Researcher: The target is peptidyl-tRNA hydrolase: MKQVIVVRSDLKIGKGKLSAHVAHASLEGYKLAKAKDAEIVGEWEREGQKKVVVKVKDEAEMLELYEQAKRARVPCALIRDAGLTQIAPGTITALAVGPWTDAEVDRLTGHLKLL

The starting antibody Fv, with its heavy chain (HC) and light chain (LC) each numbered sequentially, is: VH: QVQLVQSGAEVKKPGASVKVSCKASGYTFTDYILNWVRQAPGQGLEWMGWIDPLNGKTNYAQKVQGRVTMTADTSTSTAYMDLRSLRSDDTAVYYCARFDQEDDDGVTAVWGQGTTVTVSS VL: DIVMTQTPLSLSVTPGQPASISCKSSQSVLDMFGEENLYWYLQKPGQPPQLLIYKVSNRLSGVPDRFSGSGSGTDFTLKISRVEAEDVGIYYCMQALQPPATFGQGTKVEIK

Backbone model:
């Protein structure tokens, strides 16, 4: 079992803010996956909660991946920034895919480069 | 040094337009939204909108919606605020600003020096 | 819109004495990451606003430790433990949670 967190390489947010977005995405993905299948999530927890952070080029690639995950019925969470600080309010910043089966997550994200 | 340097003071008549420039230096221009804030004489601060130089997206305050256009030229790292159909109550100091930004070494907030726009008949 | 309300609007302080400024928001300024997007600015005469405190209680680098921010929910406070002549100006609270960004009316601090 694994969770893949997808970030955008066209956004240059600070390490602290990026880390917070990744952490938030991880928790939202966990909540959605647990609501769908607590046994798969339980296995992920027992295996050490494997997480991988990967990147896409821009918003369009992230949204396409999100739609692919939805069509595949893999639990996923799309994260938006709300504040008026660095990036525009409502900017899509991260996508969590899973935690779910390695096979299903890899079909969606296996071609993406590590961050 | 992160800096925002604005164009000089302007005197305009009602019905005219004004275009204020804001040149950014010391950082990657497309990484941060830029806010415009104005301050009428003896009054508080009023947010006018933001522009995202990465994609040109904007959001304008309701009070100036329809009269303002914010643009960004990434080749010169310069943002512009164009306010049309000027009224006497548009008399203000106009600021461009990055609000707070968190990076590895802390938080930065940067404001331009301000551009005085006087609208009088 | 989130309305920011400051009290008092004017404050006359004997040098070396404390000052306290209240800011109340009409709704929560808490973001999805658990941070309250509440900021304190000082505008000295003839200058642009300068950030003092970000996200309620964090002093910007170079801001003297006599400045402190506190609060939660909708109630926030800026304190100056000992007011000095260089602290004169107008203090604004600001929320940056959502557009439009909104400012309090300002609190003018003067030396008596």
């Amino acid at each position: 079992m694994k969770q893949v967190i997808v970030v955008r390489s066209d956004l240059k947010i600070g390490k602290g803010k990026l880390s917070a977005h990744v952490a938030h995405a991880s928790l939202e993905g966990y909540k959605l996956a647990k609501a769908k299948d607590a046994e798969i999530v339980g296995e992920w927890e027992r295996e050490g909660q494997k997480k991988v952070v990967v990147k896409v080029k821009d918003e369009a690639e992230m949204l396409e991946l999100y739609e692919q995950a939805k069509r595949a019925r893999v639990p996923c969470a799309l994260i938006r920034d709300a504040g008026l600080t660095q990036i525009a309010p409502g900017t899509i910043t991260a996508l969590a895919v899973g935690p779910w089966t390695d096979a299903e997550v890899d079909r969606l994200t296996g071609h993406l480069k590590l961050l | 040094q992160v800096q925002l340097v604005q164009s000089g003071a302007e005197v305009k008549k009602p019905g005219a337009s004004v275009k204020v420039s804001c040149k950014a230096s010391g950082y990657t221009f497309t990484d941060y939204i830029l806010n415009w804030v104005r301050q009428a004489p003896g009054q508080g601060l009023e947010w006018m909108g933001w522009i995202d130089p990465l994609n040109g997206k904007t959001n304008y305050a309701q009070k100036v919606q329809g009269r303002v256009t914010m643009t960004a030229d990434t080749s010169t790292s310069t943002a512009y605020m164009d306010l049309r159909s000027l009224r006497s109550d548009d008399t203000a100091v106009y600021y461009c600003a990055r609000f707070d930004q968190e990076d590895d070494d802390g938080v930065t907030a940067v404001w331009g020096q301000g551009t005085t726009v006087t609208v009088s008949s | 819109d989130i309305v920011m309300t400051q009290t008092p609007l004017s404050l006359s302080v004997t040098p070396g004495q404390p000052a306290s400024i209240s800011c109340k928001s009409s709704q929560s300024v808490l973001d999805m990451f658990g941070e309250e997007n509440l900021y304190w600015y000082l505008q000295k005469p003839g200058q642009p606003p300068q950030l003092l405190i970000y996200k309620v209680s964090n002093r910007l680098s170079g801001v003297p430790d006599r400045f402190s921010g506190s609060g939660s929910g909708t109630d926030f406070t800026l304190k100056i433990s000992r007011v000095e002549a260089e602290d004169v100006g107008i203090y604004y609270c600001m929320q940056a949670l959502q557009p439009p960004a909104t400012f309090g009316q300002g609190t003018k601090v003067e030396i008596k």

Modeller: Every structure and outcome here comes from comparing computed predictions, not from measurement.

Researcher: If we swap in LC F33H, in CDR-L1, does the binder hold the target any differently?

Modeller: Yes, it is predicted to lose some hold. The phenylalanine rests against target A20, H21 and H24, whereas the histidine variant has no reliable pose. This helical patch probably prefers the larger, less polar ring.

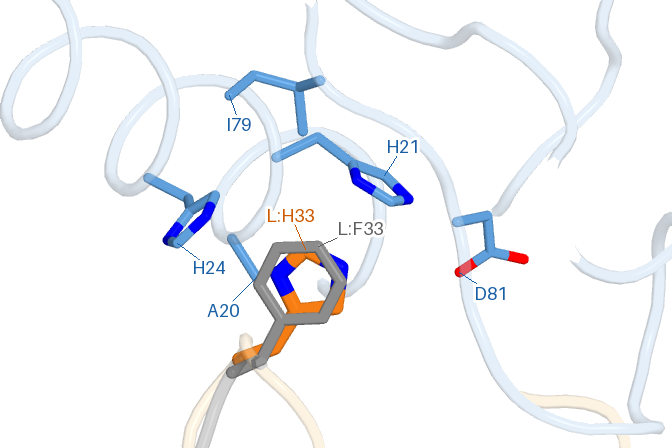
LC F33H beside target A20, H21 and H24, with the old side chain gray, the new one orange and target residues blue. Only one of the repeated predictions is pictured each time, with dashes for its possible hydrogen bonds; the discussion ignores those that don't recur across predictions.

Researcher: True or false: LC A96R, in CDR-L3, would cost some binding.

Modeller: True, predicted binding falls. The alanine forms a backbone-to-backbone hydrogen bond with target L84, and with arginine the binder's placement becomes uncertain. So close an approach may leave little room for a long, charged side chain.

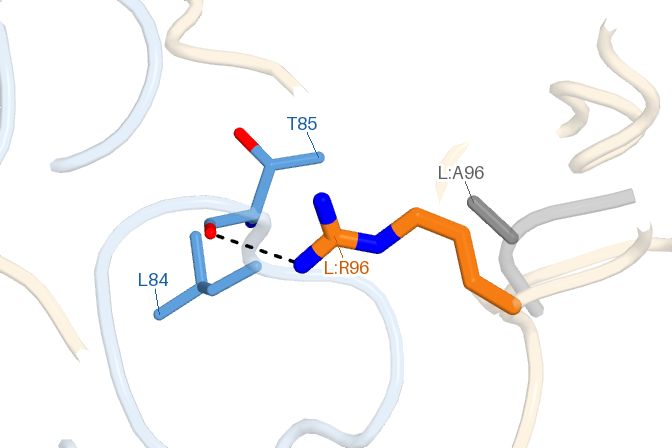
LC A96R beside target L84 and T85.

Researcher: So if I introduce HC D104Y, in CDR-H3, does binding go down?

Modeller: Yes, it is predicted to drop. The aspartate lies against target K15, and no dependable pose emerges with tyrosine. A small acid plausibly suits that lysine better than a bulky neutral ring. The starting design remains the current lead.

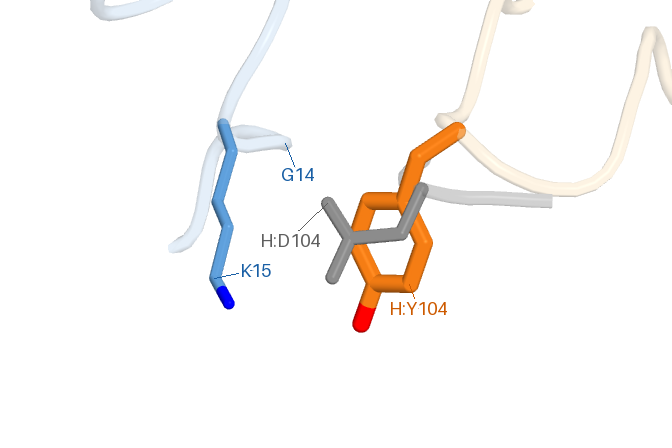
HC D104Y beside target G14 and K15.

Researcher: What would you anticipate from LC M32P, in CDR-L1?

Modeller: An improvement in predicted binding, so this becomes the current lead. Methionine leans on target H24, while proline only grazes H24 and A82. Next door, LC F33 exchanges its contact with target A20 for one with I79. Proline restricts the backbone, so it may help by shaping the loop that presents that ring.

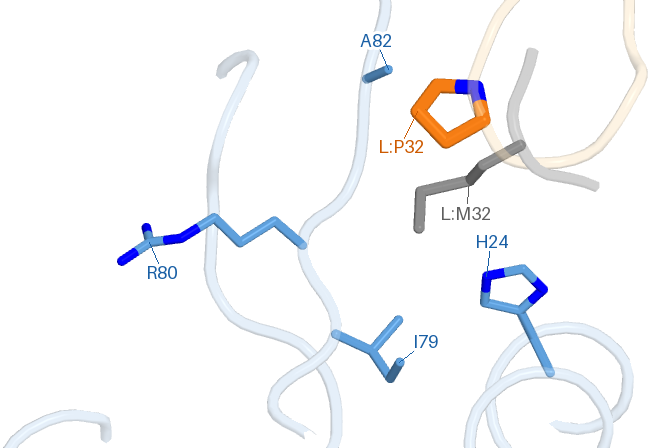
LC M32P beside target H24, I79 and A82.

Researcher: I'm worried HC D31T, in CDR-H1, might wreck binding. Should I be?

Modeller: Yes, binding is predicted to worsen sharply. The aspartate sits against target K12, and the threonine variant cannot be placed with confidence. Losing a negative charge beside that lysine is a possible cause.

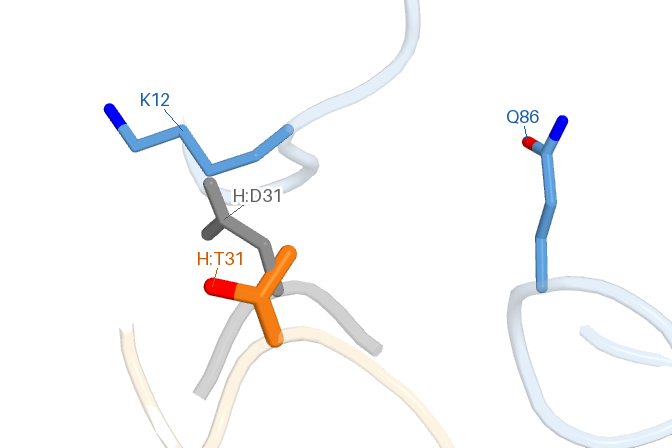
HC D31T beside target K12 and Q86.

Researcher: Does LC A96E change how well the binder holds on?

Modeller: Yes, its modelled hold is far weaker. Where alanine allows the backbone bond to target L84, glutamate leaves no trustworthy pose. Since both charges fare badly here, size or the cost of burying a charge seems the likely problem.

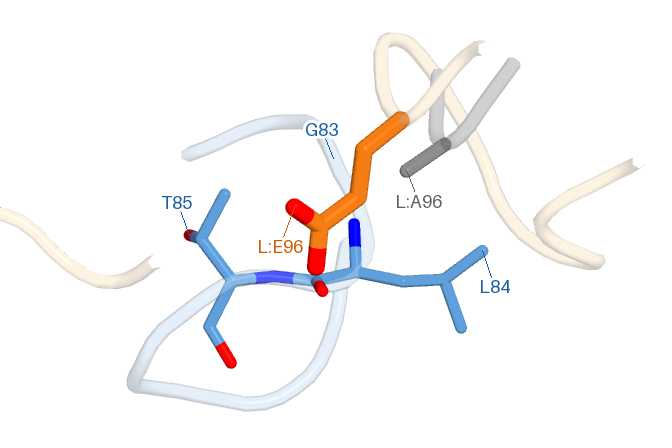
LC A96E laid onto the earlier design's pose, beside target G83, L84 and T85.

Researcher: True or false: HC D100L, in CDR-H3, would weaken binding.

Modeller: True, according to the prediction. Both side chains contact target T85, and the variant even adds a hydrogen bond from HC N35 to the backbone of target L84. The contacts don't explain this decline.

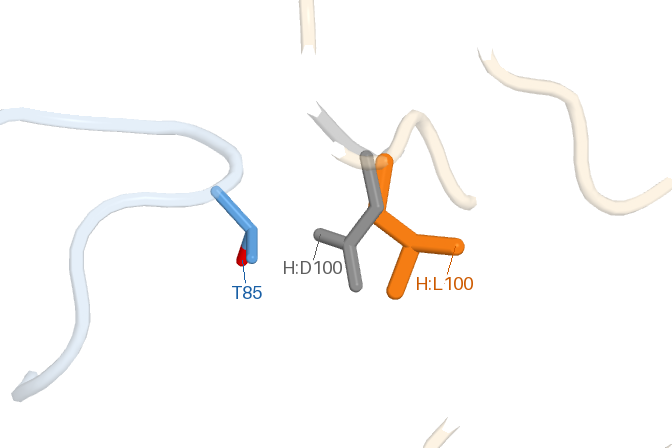
HC D100L beside target T85.

Researcher: And if I introduce HC F99L, one position earlier, does binding go down?

Modeller: Yes, computed binding drops. Phenylalanine presses against target L84, which the smaller leucine scarcely reaches. HC I33 and W50 also lose their contacts with L84, suggesting that the ring helps hold together a hydrophobic pocket around it.

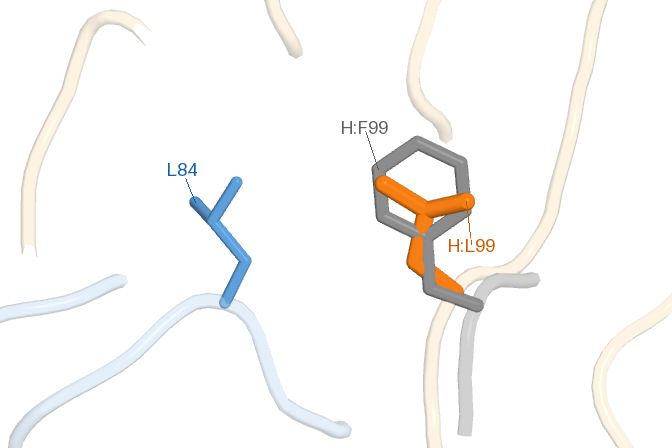
HC F99L beside target L84.

Researcher: What outcome would you expect from HC I33P, in CDR-H1?

Modeller: A steep decline in predicted binding. Isoleucine nestles against target L84, I87 and A88, and its backbone hydrogen-bonds to that of Q86. With proline, the pose is unresolved. Proline lacks an amide hydrogen and constrains the chain, so it could disrupt both the bond and the packing.

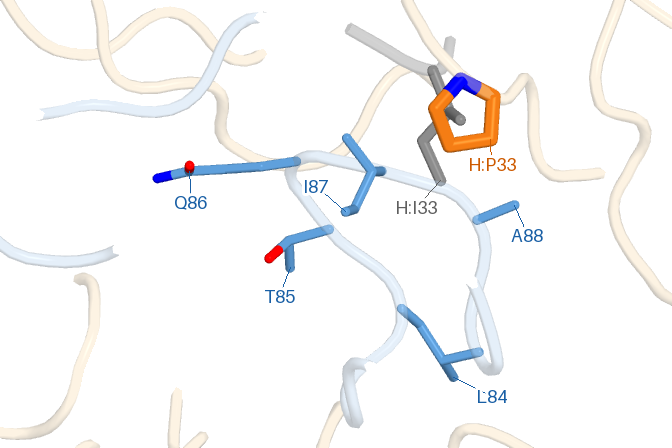
HC I33P beside target L84, Q86, I87 and A88.

Researcher: Should I worry that LC N37L, in CDR-L1, might spoil binding?

Modeller: No, it is predicted to enhance it, and it joins LC M32P in the current lead. Asparagine brushes target G83 and T85, while leucine brushes A82 and G83. Framework residue HC W47 also gains a contact with target L84. A moderately sized nonpolar side chain may let this target loop settle in better.

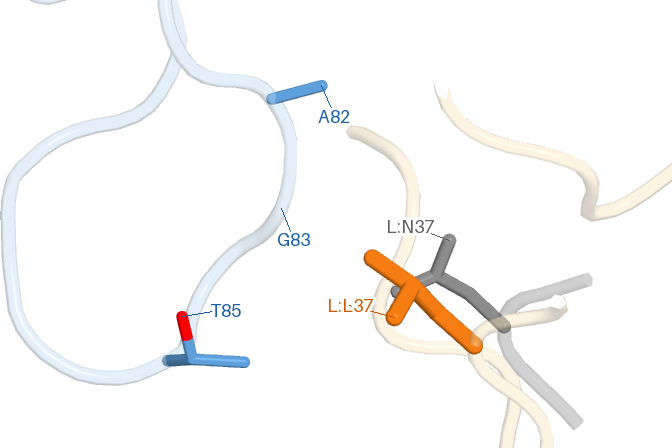
LC N37L beside target A82, G83 and T85.

Researcher: If we swap in HC N35E, in CDR-H1, is the hold any different?

Modeller: Yes, it is predicted to be much weaker. Either residue only skims target L84, but with glutamate, HC W47 and F99 lose their packing against it, and HC D31 loses its backbone hydrogen bond to target Q86. A charge at the edge of the hydrophobic pocket probably unsettles it.

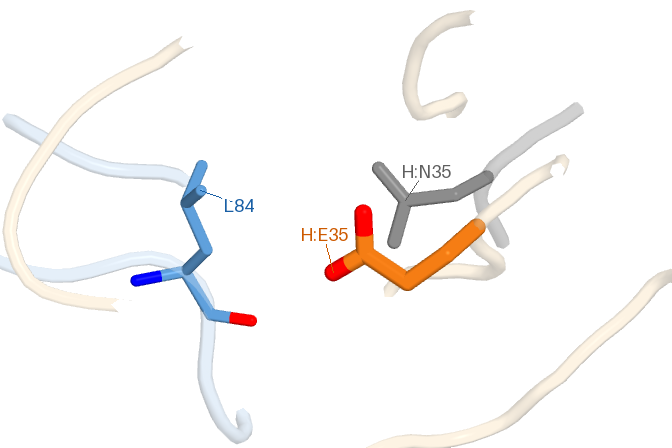
HC N35E beside target L84.

Researcher: True or false: LC F33S would cost the binder some of its binding.

Modeller: True, and the predicted loss is large. In the current lead, the phenylalanine lies against target H21, H24 and I79, whereas serine keeps no consistent contact. Together with the histidine variant, this suggests the patch needs a large hydrophobic surface.

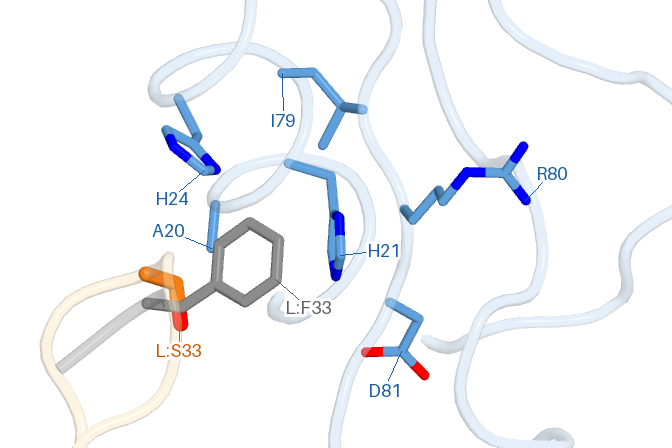
LC F33S beside target H21, H24 and I79.

Researcher: So if I introduce LC L37Y, does binding fall?

Modeller: Yes, modelled binding falls, so leucine stays. Leucine only lightly touches target A82 and G83, while tyrosine packs against both, reaches T85 and hydrogen-bonds to the A82 backbone. Those added contacts don't account for the decline, though the larger ring might crowd the loop.

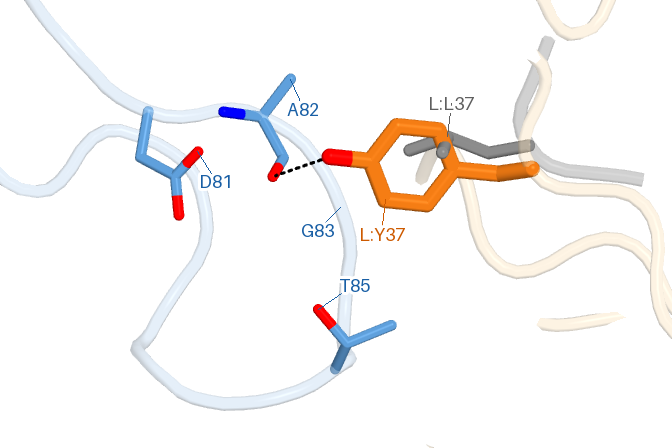
LC L37Y beside target A82, G83 and T85.

Researcher: What would you anticipate from HC L54K, in CDR-H2?

Modeller: Stronger predicted binding, and the substitution is carried into the current lead. Leucine hardly meets target D10, whereas lysine hydrogen-bonds to its backbone. A positive charge may also suit the neighbourhood of that aspartate, although no salt bridge is modelled.

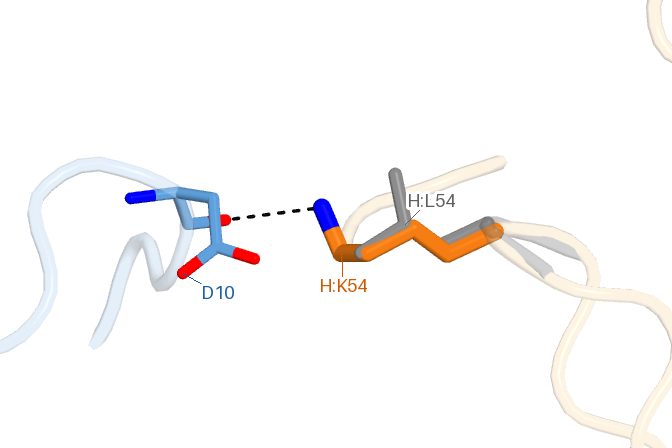
HC L54K beside target D10.

Researcher: I'm concerned HC Y32H, in CDR-H1, might harm binding. Should I be?

Modeller: No, predicted binding is about the same. Either ring rests on target Q86. Elsewhere, HC D104 gains a salt bridge with target K15 while LC A101 loses contact with target L84, changes that may offset each other. The current lead keeps its tyrosine.

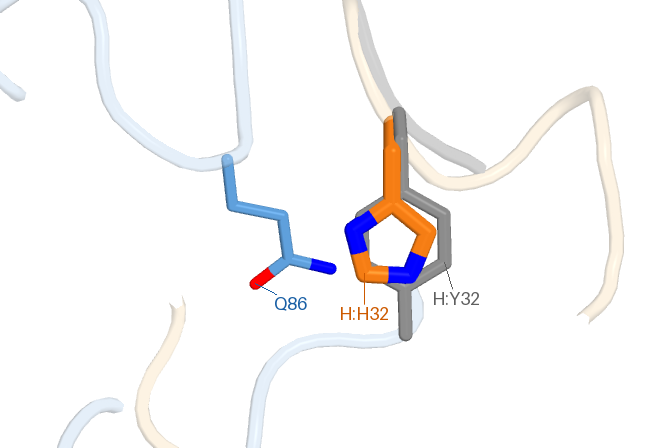
HC Y32H beside target Q86.

Researcher: With HC F99P swapped in, does the binder hold on any differently?

Modeller: Yes, it is predicted to hold far less well. Phenylalanine contacts target L84, but the proline variant yields no convincing pose. Like leucine, proline removes the ring from the pocket, and it may also distort CDR-H3.

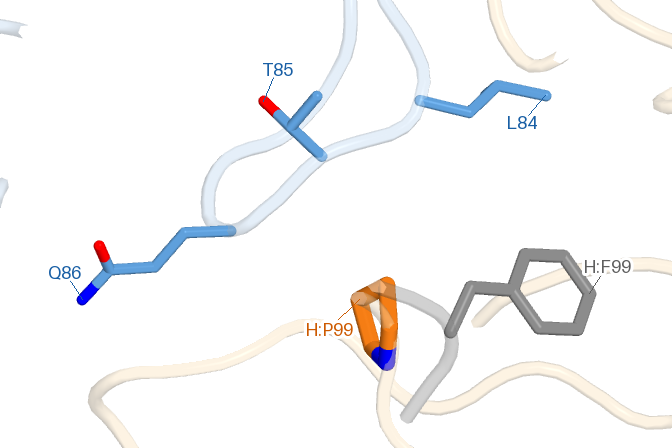
HC F99P beside target L84, T85 and Q86.

Researcher: Which design ranks best overall?

Modeller: The one combining LC M32P/N37L with HC L54K. Its predicted binding is far better than the starting design's, with moderate confidence in the modelled interface. Its sequence is: VH: QVQLVQSGAEVKKPGASVKVSCKASGYTFTDYILNWVRQAPGQGLEWMGWIDPKNGKTNYAQKVQGRVTMTADTSTSTAYMDLRSLRSDDTAVYYCARFDQEDDDGVTAVWGQGTTVTVSS VL: DIVMTQTPLSLSVTPGQPASISCKSSQSVLDPFGEELLYWYLQKPGQPPQLLIYKVSNRLSGVPDRFSGSGSGTDFTLKISRVEAEDVGIYYCMQALQPPATFGQGTKVEIK

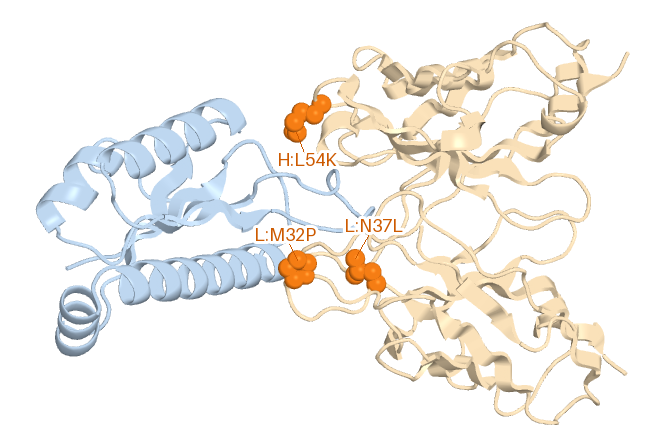
The whole final complex, with the target pale blue, the binder pale orange, and LC M32P/N37L and HC L54K as orange spheres.

Researcher: What does this target want from a binder?

Modeller: The predictions favor a hydrophobic pocket around target L84, lined by HC I33, W47, W50 and F99 and by LC P99 and A101. Backbone hydrogen bonds secure the same target loop, from HC I33 to Q86, LC A96 to L84 and LC L97 to G83. Nearby, they favor phenylalanine at LC 33 against target H21, H24 and I79, proline at LC 32, and a medium-sized nonpolar residue at LC 37.

Among the polar contacts, they favor aspartates at HC 31, 100 and 104, beside target K12, T85 and K15 respectively, and lysine at HC 54 reaching target D10. Either tyrosine or histidine serves at HC 32.

They argue against long charged side chains at LC 96, glutamate at HC 35, proline at HC 33 or 99, and anything smaller than phenylalanine among the options at HC 99 and LC 33. Extra contacts alone are no reason to keep a substitution, as tyrosine at LC 37 touches more of the target yet is predicted to bind less well.